# Changes to a minibinder for a thioredoxin domain-containing protein

Target, a thioredoxin domain-containing protein from Candidatus Magasanikbacteria: MRFFKIFVLLTFFTACAGRQNKYTWPEEKEKHQLSEVVVKMRECGFSQVVIFITTDWCPPCRKVKEYWKARTSPVPFYVVDSFSLTVQERYVLVLMDVPNKVPVCIIINGDKHDIGVGYNMCAEGLEVKLRKLKR

Starting binder: QSIRSRLRERLLELLYESGDPEEMLETLYDNFPAIPDGDDGEPDEEVRKRMEKQVEEMIREARENQEEFIESILKLIDLL

In silico complex, binder last:
């Protein structure tokens, strides 16, 4: 009997087993490619997330990070480095009407998405929008 | 209408109505690099030049392999 293949598959699925009531800003080494974020959302069954597009040399991006480090979110946060975007990923963002700016916060809510640009919209403005999300 | 469905429709409209996938690639070129919002902070000049060079190389590869490029975009859309 081949238990190792079944065990590996179950391990992958159980790593996404729980929804949480509160989420925090991801650790620095947890930055992802946009494609990885999309795969993880699908694998974990998250229909509501926020995707931040940022870069390290961006002062308002650092202010957004500082704002959220003291707070929690009702939905998962993912951080994508603008410098690491592939051409395909950038084209998908163009199709989503995401402007070529940092910071940007993309709120995925089921079949809809919303976009915030800049510190105010991705910090306090985002917090207001997140409080209005229906689960 | 789902995000996937909307993005697929928009991609097909761009490909069908333009009749020229090169316009598709030029849109990407015109949108690099990312610009910080609400501040006159510009990326460092060396960072900007490196980004522009990387973008030019990526677009060149996409141009040489357009069918694979479009297929990869569709695969990513289908995950949404």
């Amino acid at each position: 009997m081949r238990f190792f293949k079944i065990f590996v598959l179950l391990t992958f699925f159980t790593a996404c087993a729980g929804r949480q009531n509160k989420y925090t800003w991801p650790e620095e080494k947890e930055k992802h490619q946009l494609s990885e974020v999309v795969v993880k959302m699908r694998e974990c069954g998250f229909s509501q997330v926020v995707i931040f597009i940022t870069t390290d040399w961006c002062p308002p991006c650092r202010k957004v990070k500082e704002y959220w480090k003291a707070r929690t979110s009702p939905v998962p946060f993912y951080v994508v480095d603008s410098f690491s975007l592939t051409v395909q990923e950038r084209y998908v963002l163009v199709l989503m009407d995401v402007p070529n700016k940092v910071p940007v916060c993309i709120i995925i809510n089921g079949d809809k998405h919303d976009i915030g640009v800049g510190y105010n919209m991705c910090a306090e403005g985002l917090e207001v929008k997140l409080r209005k999300l229906k689960r | 209408q789902s995000i996937r469905s909307r993005l697929r429709e928009r991609l097909l409209e761009l490909l069908y109505e333009s009749g020229d996938p090169e316009e598709m690639l030029e849109t990407l070129y015109d949108n690099f690099p990312a610009i910080p919002d609400g501040d006159d902070g510009e990326p460092d000049e060396e960072v900007r030049k490196r980004m522009e060079k990387q973008v030019e190389e990526m677009i060149r590869e996409a141009r040489e392999n357009q069918e694979e490029f479009i297929e990869s975009i569709l695969k990513l859309i289908d995950l949404l």

Every structure and effect described here came from computational prediction, and binding was never measured.

## p.Asn31Lys + p.Asp37Ala

Binder Asn31, in helix 2, packed against target Asn100 and made a backbone hydrogen bond to it. Loop residue Asp37 paired backbones with target Val102 and touched Val117 and Gly118.

The candidate was expected to bind about as well as the starting design, which remained the working design. Lys31 found no steady partner, while Ala37 touched target Lys101 and kept the backbone pairing, which needs no particular side chain.

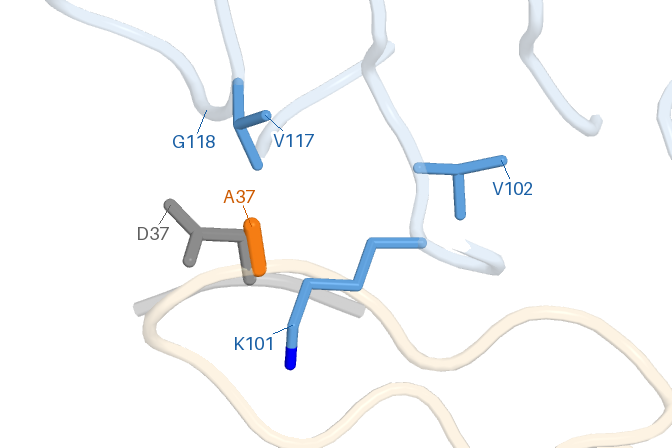
The p.Asp37Ala change near target Lys101 and Val102, with the old side chain gray, the new one orange and target residues blue. In every panel, a dashed line is a polar contact in that particular model; the text goes by what most predictions agree on, which may be fewer bonds.

## p.Leu7Ala + p.Arg10Glu

In binder helix 1, Leu7 packed against target Leu95 and Met96. Arg10 hydrogen-bonded to the backbone of target Leu95 and formed a salt bridge with Asp97.

A much weaker binder was expected, and no reliable pose emerged. Alanine offers less hydrophobic surface, and glutamate could repel target Asp97, so either change might have been responsible.

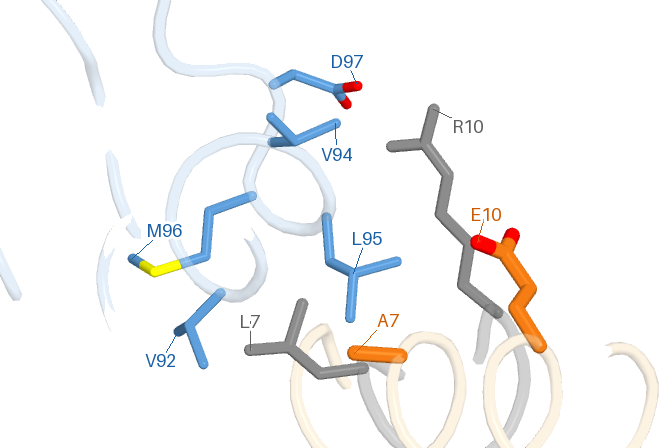
The p.Leu7Ala + p.Arg10Glu changes with target Leu95, Met96 and Asp97.

## p.Arg6Lys + p.Leu76Ile

Binder Arg6, in helix 1, hydrogen-bonded to target His113 and the backbone of Asp111. Leu76, in helix 4, rested against target Ser35, Glu89 and Val92.

Predicted binding hardly moved, and the working design stayed. Lys6 lost those hydrogen bonds and only grazed target Asp97. Ile76 kept leucine's partners and added target Gln88, suggesting that a similarly sized hydrophobic residue fitted here.

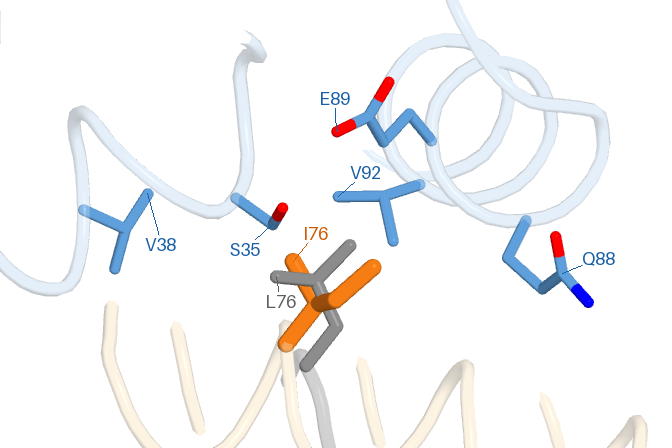
The p.Leu76Ile change among target Ser35, Gln88, Glu89 and Val92.

## p.Ala34Tyr + p.Ile73Glu

Binder loop residue Ala34 lightly touched target Trp57, Ser82, Asn100 and Val102. Ile73, in helix 4, packed against target Gln88 and Tyr91.

This candidate was expected to be a far weaker binder, and it could not be placed with confidence. Tyrosine may have crowded the loop, or glutamate may have put a charge where nonpolar packing was needed.

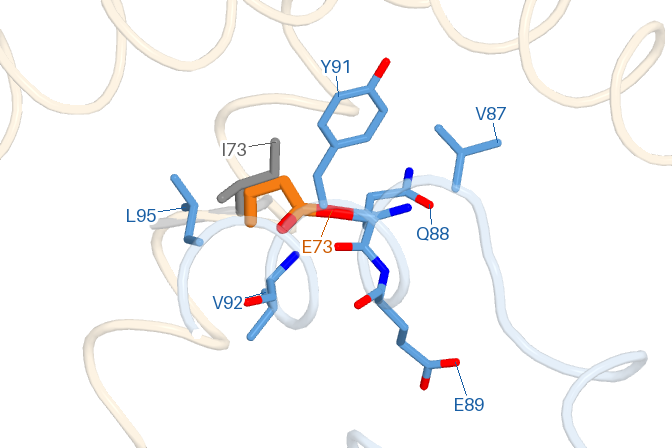
The p.Ile73Glu change near target Gln88 and Tyr91.

## p.Ile73Ala + p.Leu76Val

Both changes shortened side chains in binder helix 4, where Ile73 met target Gln88 and Tyr91, and Leu76 met target Ser35, Glu89 and Val92.

Expected binding fell sharply, with no dependable pose. Together, the smaller residues probably left this face of the helix underpacked.

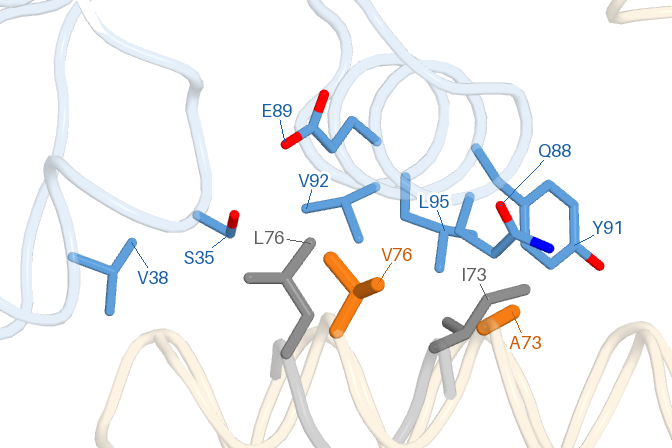
The p.Ile73Ala + p.Leu76Val changes with target Gln88, Tyr91 and Val92.

## p.Ile3Arg + p.Leu79Val

Binder Ile3, in helix 1, packed against target Ile108 and Asp111. Leu79, in helix 4, hydrogen-bonded through its backbone to target Arg42.

The pair was expected to make a weaker binder. Arg3 bonded to the backbone of target Gly110, Asp111 and Lys112, and Val79 touched target Val38, Val39 and Arg42. These gains perhaps failed to offset lost packing on target Ile108 and the loss of binder Arg6's bond to target His113.

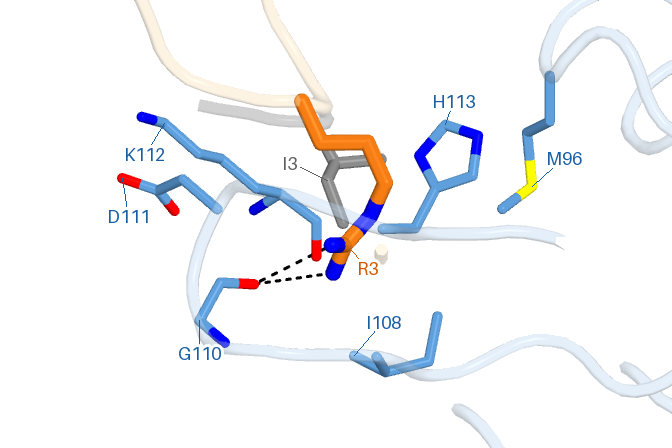
The p.Ile3Arg change near target Ile108, Gly110, Asp111 and Lys112.

## p.Leu7Ile + p.Met24Ile

Binder Leu7 lay against target Leu95 and Met96, while Met24, in helix 2, packed on target Tyr91.

The prediction was for a much weaker binder, without a trustworthy pose. Both sites stayed hydrophobic, so shape may have mattered: isoleucine branches close to the backbone and fits helices differently from leucine or methionine.

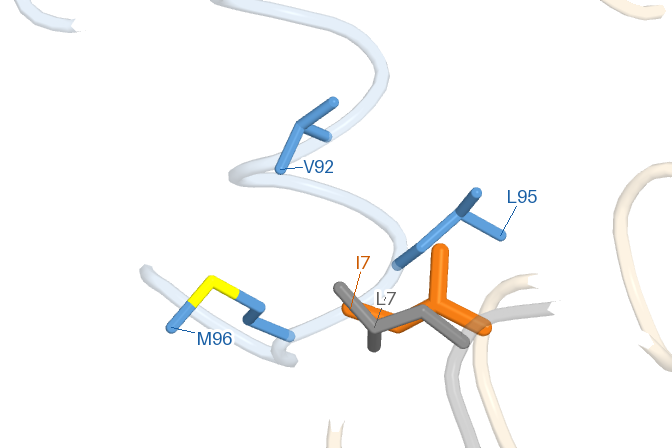
The p.Leu7Ile change beside target Val92, Leu95 and Met96.

## p.Leu28Pro + p.Met58Gly

Binder Leu28, in helix 2, packed against target Arg90 and Tyr91. Met58, in helix 3, touched target Thr86 and Val87.

This candidate was expected to be a stronger binder and became the working design. Pro28 had no steady contact and Gly58 only brushed target Val87, while binder Ile3 gained a backbone pairing with target Asp111. The contacts did not explain the improvement, especially as proline and glycine usually destabilize helices.

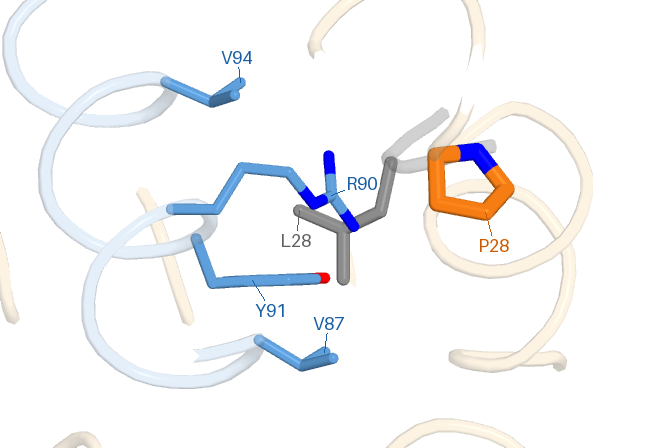
The p.Leu28Pro change near target Arg90 and Tyr91.

## p.Asp37Ala + p.Met51Gln

Binder Asp37 paired backbones with target Val102 and touched Val117 and Gly118. Met51, in helix 3, packed on target Phe83.

The expectation was an equally strong binder, so neither change was kept. Ala37 again preserved the backbone pairing, and Gln51 still reached target Phe83, plausibly because glutamine is similar in length to methionine.

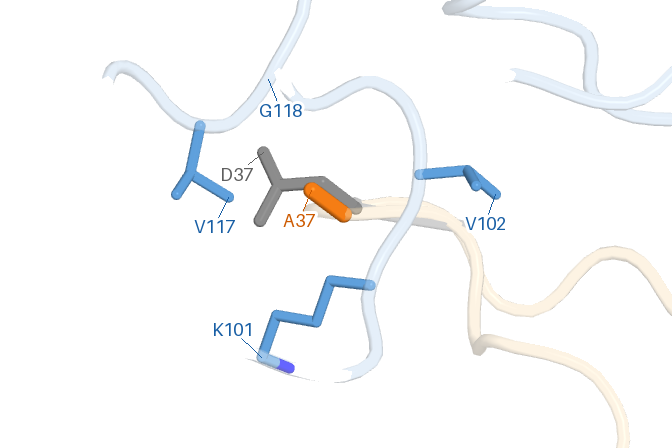
The p.Asp37Ala change with target Val102, Val117 and Gly118.

## p.Leu25Tyr + p.Arg48Glu

Binder Leu25, in helix 2, had no steady target partner, and Arg48, in helix 3, only skimmed target Phe83.

Compared with the working design, this was expected to be a weaker binder. Tyr25 grazed target Val87, Glu48 made no lasting contact, and binder Pro43 lost target Phe83. Such marginal contacts hinted at an indirect cause, perhaps within the binder's fold.

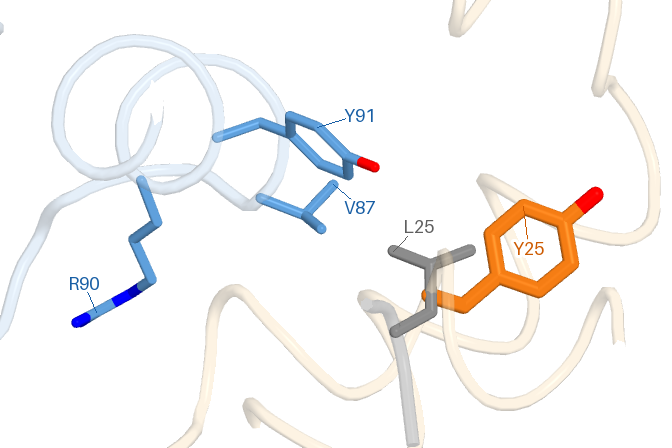
The p.Leu25Tyr change near target Val87, Arg90 and Tyr91.

## p.Asp30Leu + p.Pro43Asp

Binder Asp30, in helix 2, made no steady contact, whereas loop residue Pro43 packed against target Trp57 and Phe83.

Binding was expected to stay about level, and the working design stood. Leu30 packed against target Val87, Arg90 and Tyr91, but Asp43 lost proline's partners, so gain and loss may have cancelled.

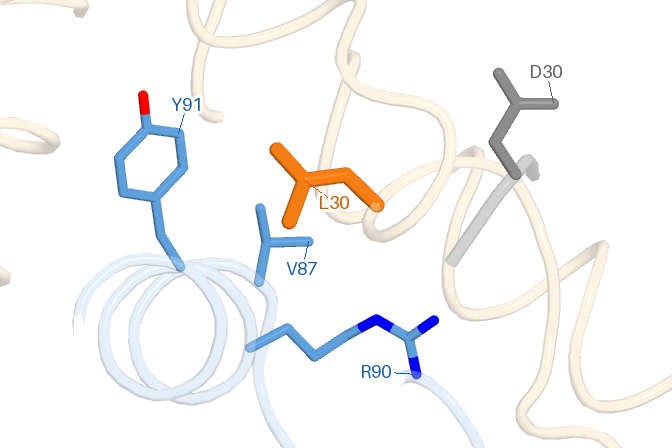
The p.Asp30Leu change near target Val87, Arg90 and Tyr91, with the old binder superimposed on the new pose.

## p.Phe69Leu + p.Leu76Val

In binder helix 4, Phe69 covered target Val87, Gln88 and Tyr91, and Leu76 touched target Ser35, Glu89 and Val92.

A weaker binder was the expected result. Leu69 no longer reached target Tyr91, and Val76 retained only target Val92. As in candidate p.Ile73Ala + p.Leu76Val, reduced bulk along this helix was the likely cost.

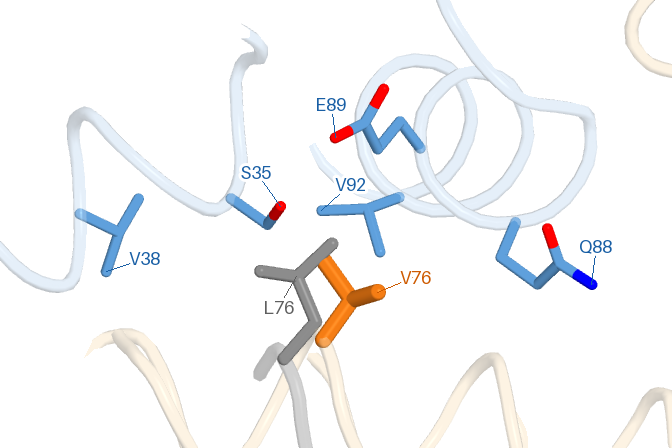
The p.Leu76Val change with target Ser35, Glu89 and Val92.

## p.Asn31Leu + p.Glu42Tyr

Binder Asn31 packed against and hydrogen-bonded to target Asn100, while loop residue Glu42 lightly touched target Trp57.

The candidate was expected to be neither stronger nor weaker and was set aside. Leu31 moved to target Arg90 and Tyr91, and Tyr42 packed on target Phe83. Binder Ile35 lost its backbone pairing with target Asn100, suggesting that the loop merely traded contacts.

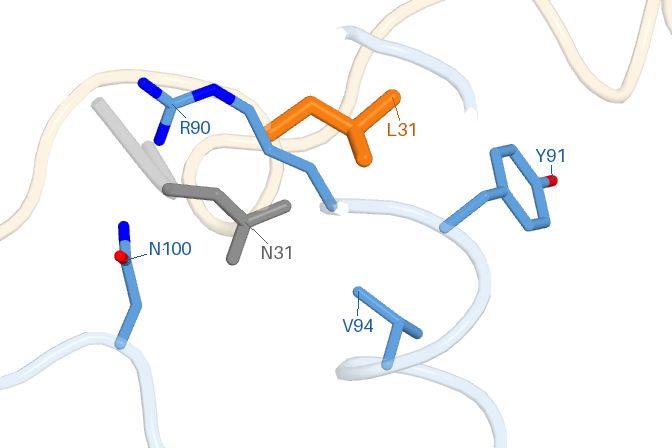
The p.Asn31Leu change near target Arg90, Tyr91 and Asn100.

## p.Pro28Val + p.Phe32Leu

Binder Pro28 lacked a steady partner, and Phe32, in the following loop, packed against target Arg90.

Expected binding was essentially unchanged, so the working design was retained. Val28 reached target Arg90 and Tyr91, and Leu32 kept target Arg90. The smaller residue at 32 may have offset any gain at 28.

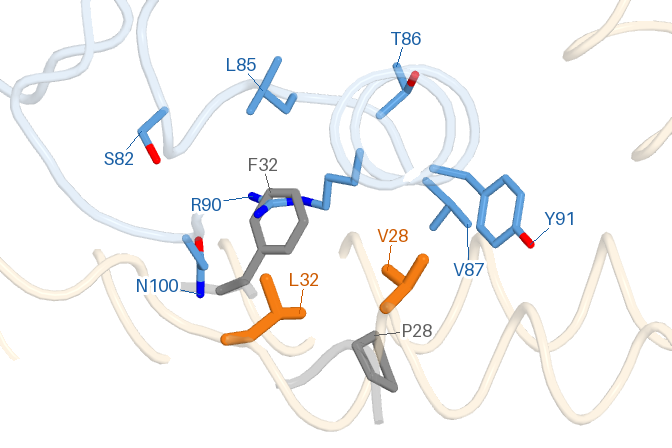
The p.Pro28Val + p.Phe32Leu changes with target Val87, Arg90 and Tyr91.

## p.Arg10Lys + p.Ile35Arg

Binder Arg10 engaged target Leu95 and formed a salt bridge with Asp97. Loop residue Ile35 paired backbones with target Asn100 and Val102.

A binder of similar strength was expected, and neither change was adopted. All these contacts survived, probably because lysine kept the positive charge and the loop's bonds ran through its backbone.

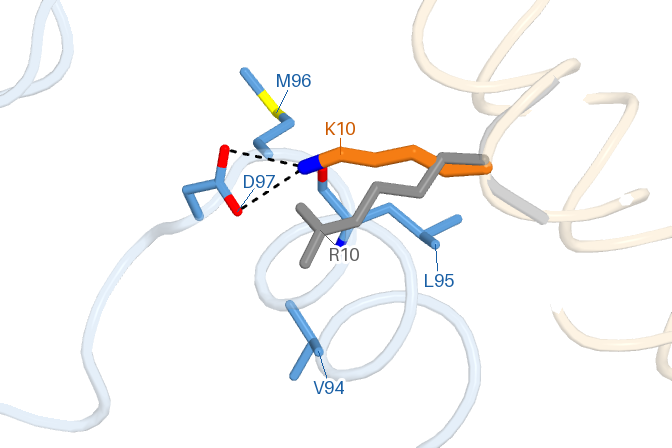
The p.Arg10Lys change beside target Leu95 and Asp97.

## p.Pro33Leu + p.Pro43Leu

Both binder prolines sat in the long loop, Pro33 against target Phe83 and Pro43 against target Trp57 and Phe83.

The predicted strength again matched that of the working design, which stayed. Leu33 made a backbone hydrogen bond to target Asn100, and Leu43 had no steady contact. Neither proline appeared essential.

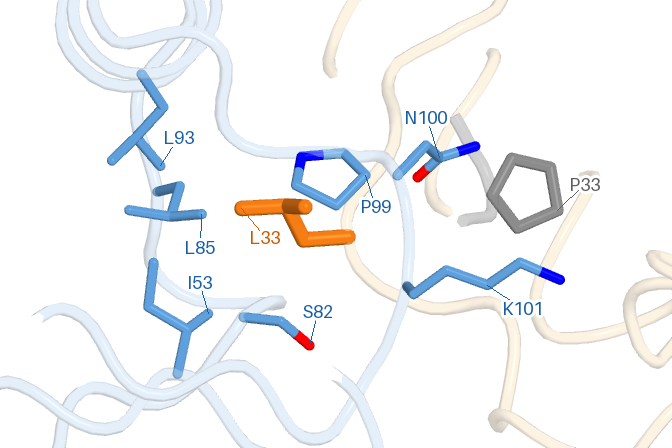
The p.Pro33Leu change near target Pro99, Asn100 and Lys101, with the old binder superimposed on the new pose.

## p.Pro28Leu + p.Gln54Phe

Binder Pro28 had no steady target contact, and Gln54, in helix 3, only brushed target Phe83.

This candidate was expected to be a much stronger binder and became the working design. The restored Leu28 packed against target Val87, Arg90 and Tyr91, while Phe54 lightly touched target Phe83 through Thr86. Leucine may have repaired helix 2 and its packing, and phenylalanine may have used space left by Gly58, but their contributions were not separated.

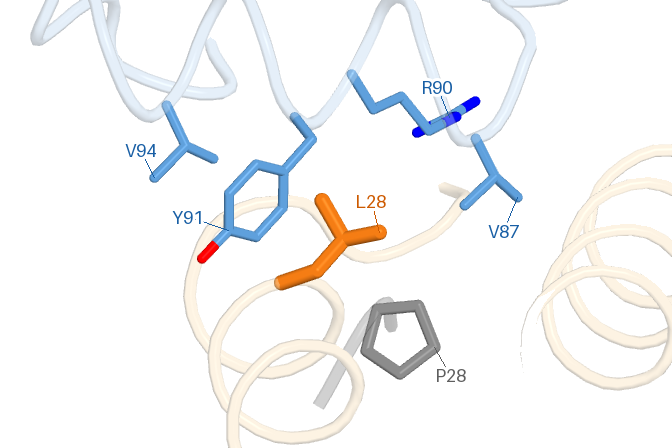
The p.Pro28Leu change with target Val87, Arg90 and Tyr91, with the old binder superimposed on the new pose.

## The final design and what the target wants

The last candidate was the best overall: QSIRSRLRERLLELLYESGDPEEMLETLYDNFPAIPDGDDGEPDEEVRKRMEKFVEEGIREARENQEEFIESILKLIDLL

It differed from the start only by p.Gln54Phe + p.Met58Gly, yet was expected to be a far stronger binder, with a confidently modelled interface.

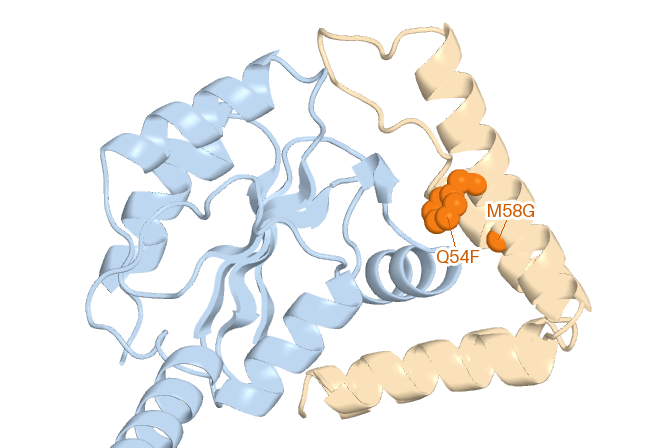
The final complex, with the target pale blue, the binder pale orange and side chains that differ from the start as orange spheres.

The predictions favored hydrophobic coverage of the target helix running from Val87 to Met96. Binder Leu7, Met24, Leu28, Phe69, Ile73 and Leu76 supplied it, with isoleucine tolerated at 76. A positive residue at binder position 10, arginine or lysine, suited target Asp97, and Phe54 with Gly58 was favored as a pair. The binder loop beside target Trp57 and Asn100 accepted varied side chains at 33, 35, 37 and 43.

Although these changes were only tested in pairs, the predictions argued against shrinking the helix 4 side chains, placing glutamate at binder position 10 or 73, and replacing Leu7 with alanine or isoleucine.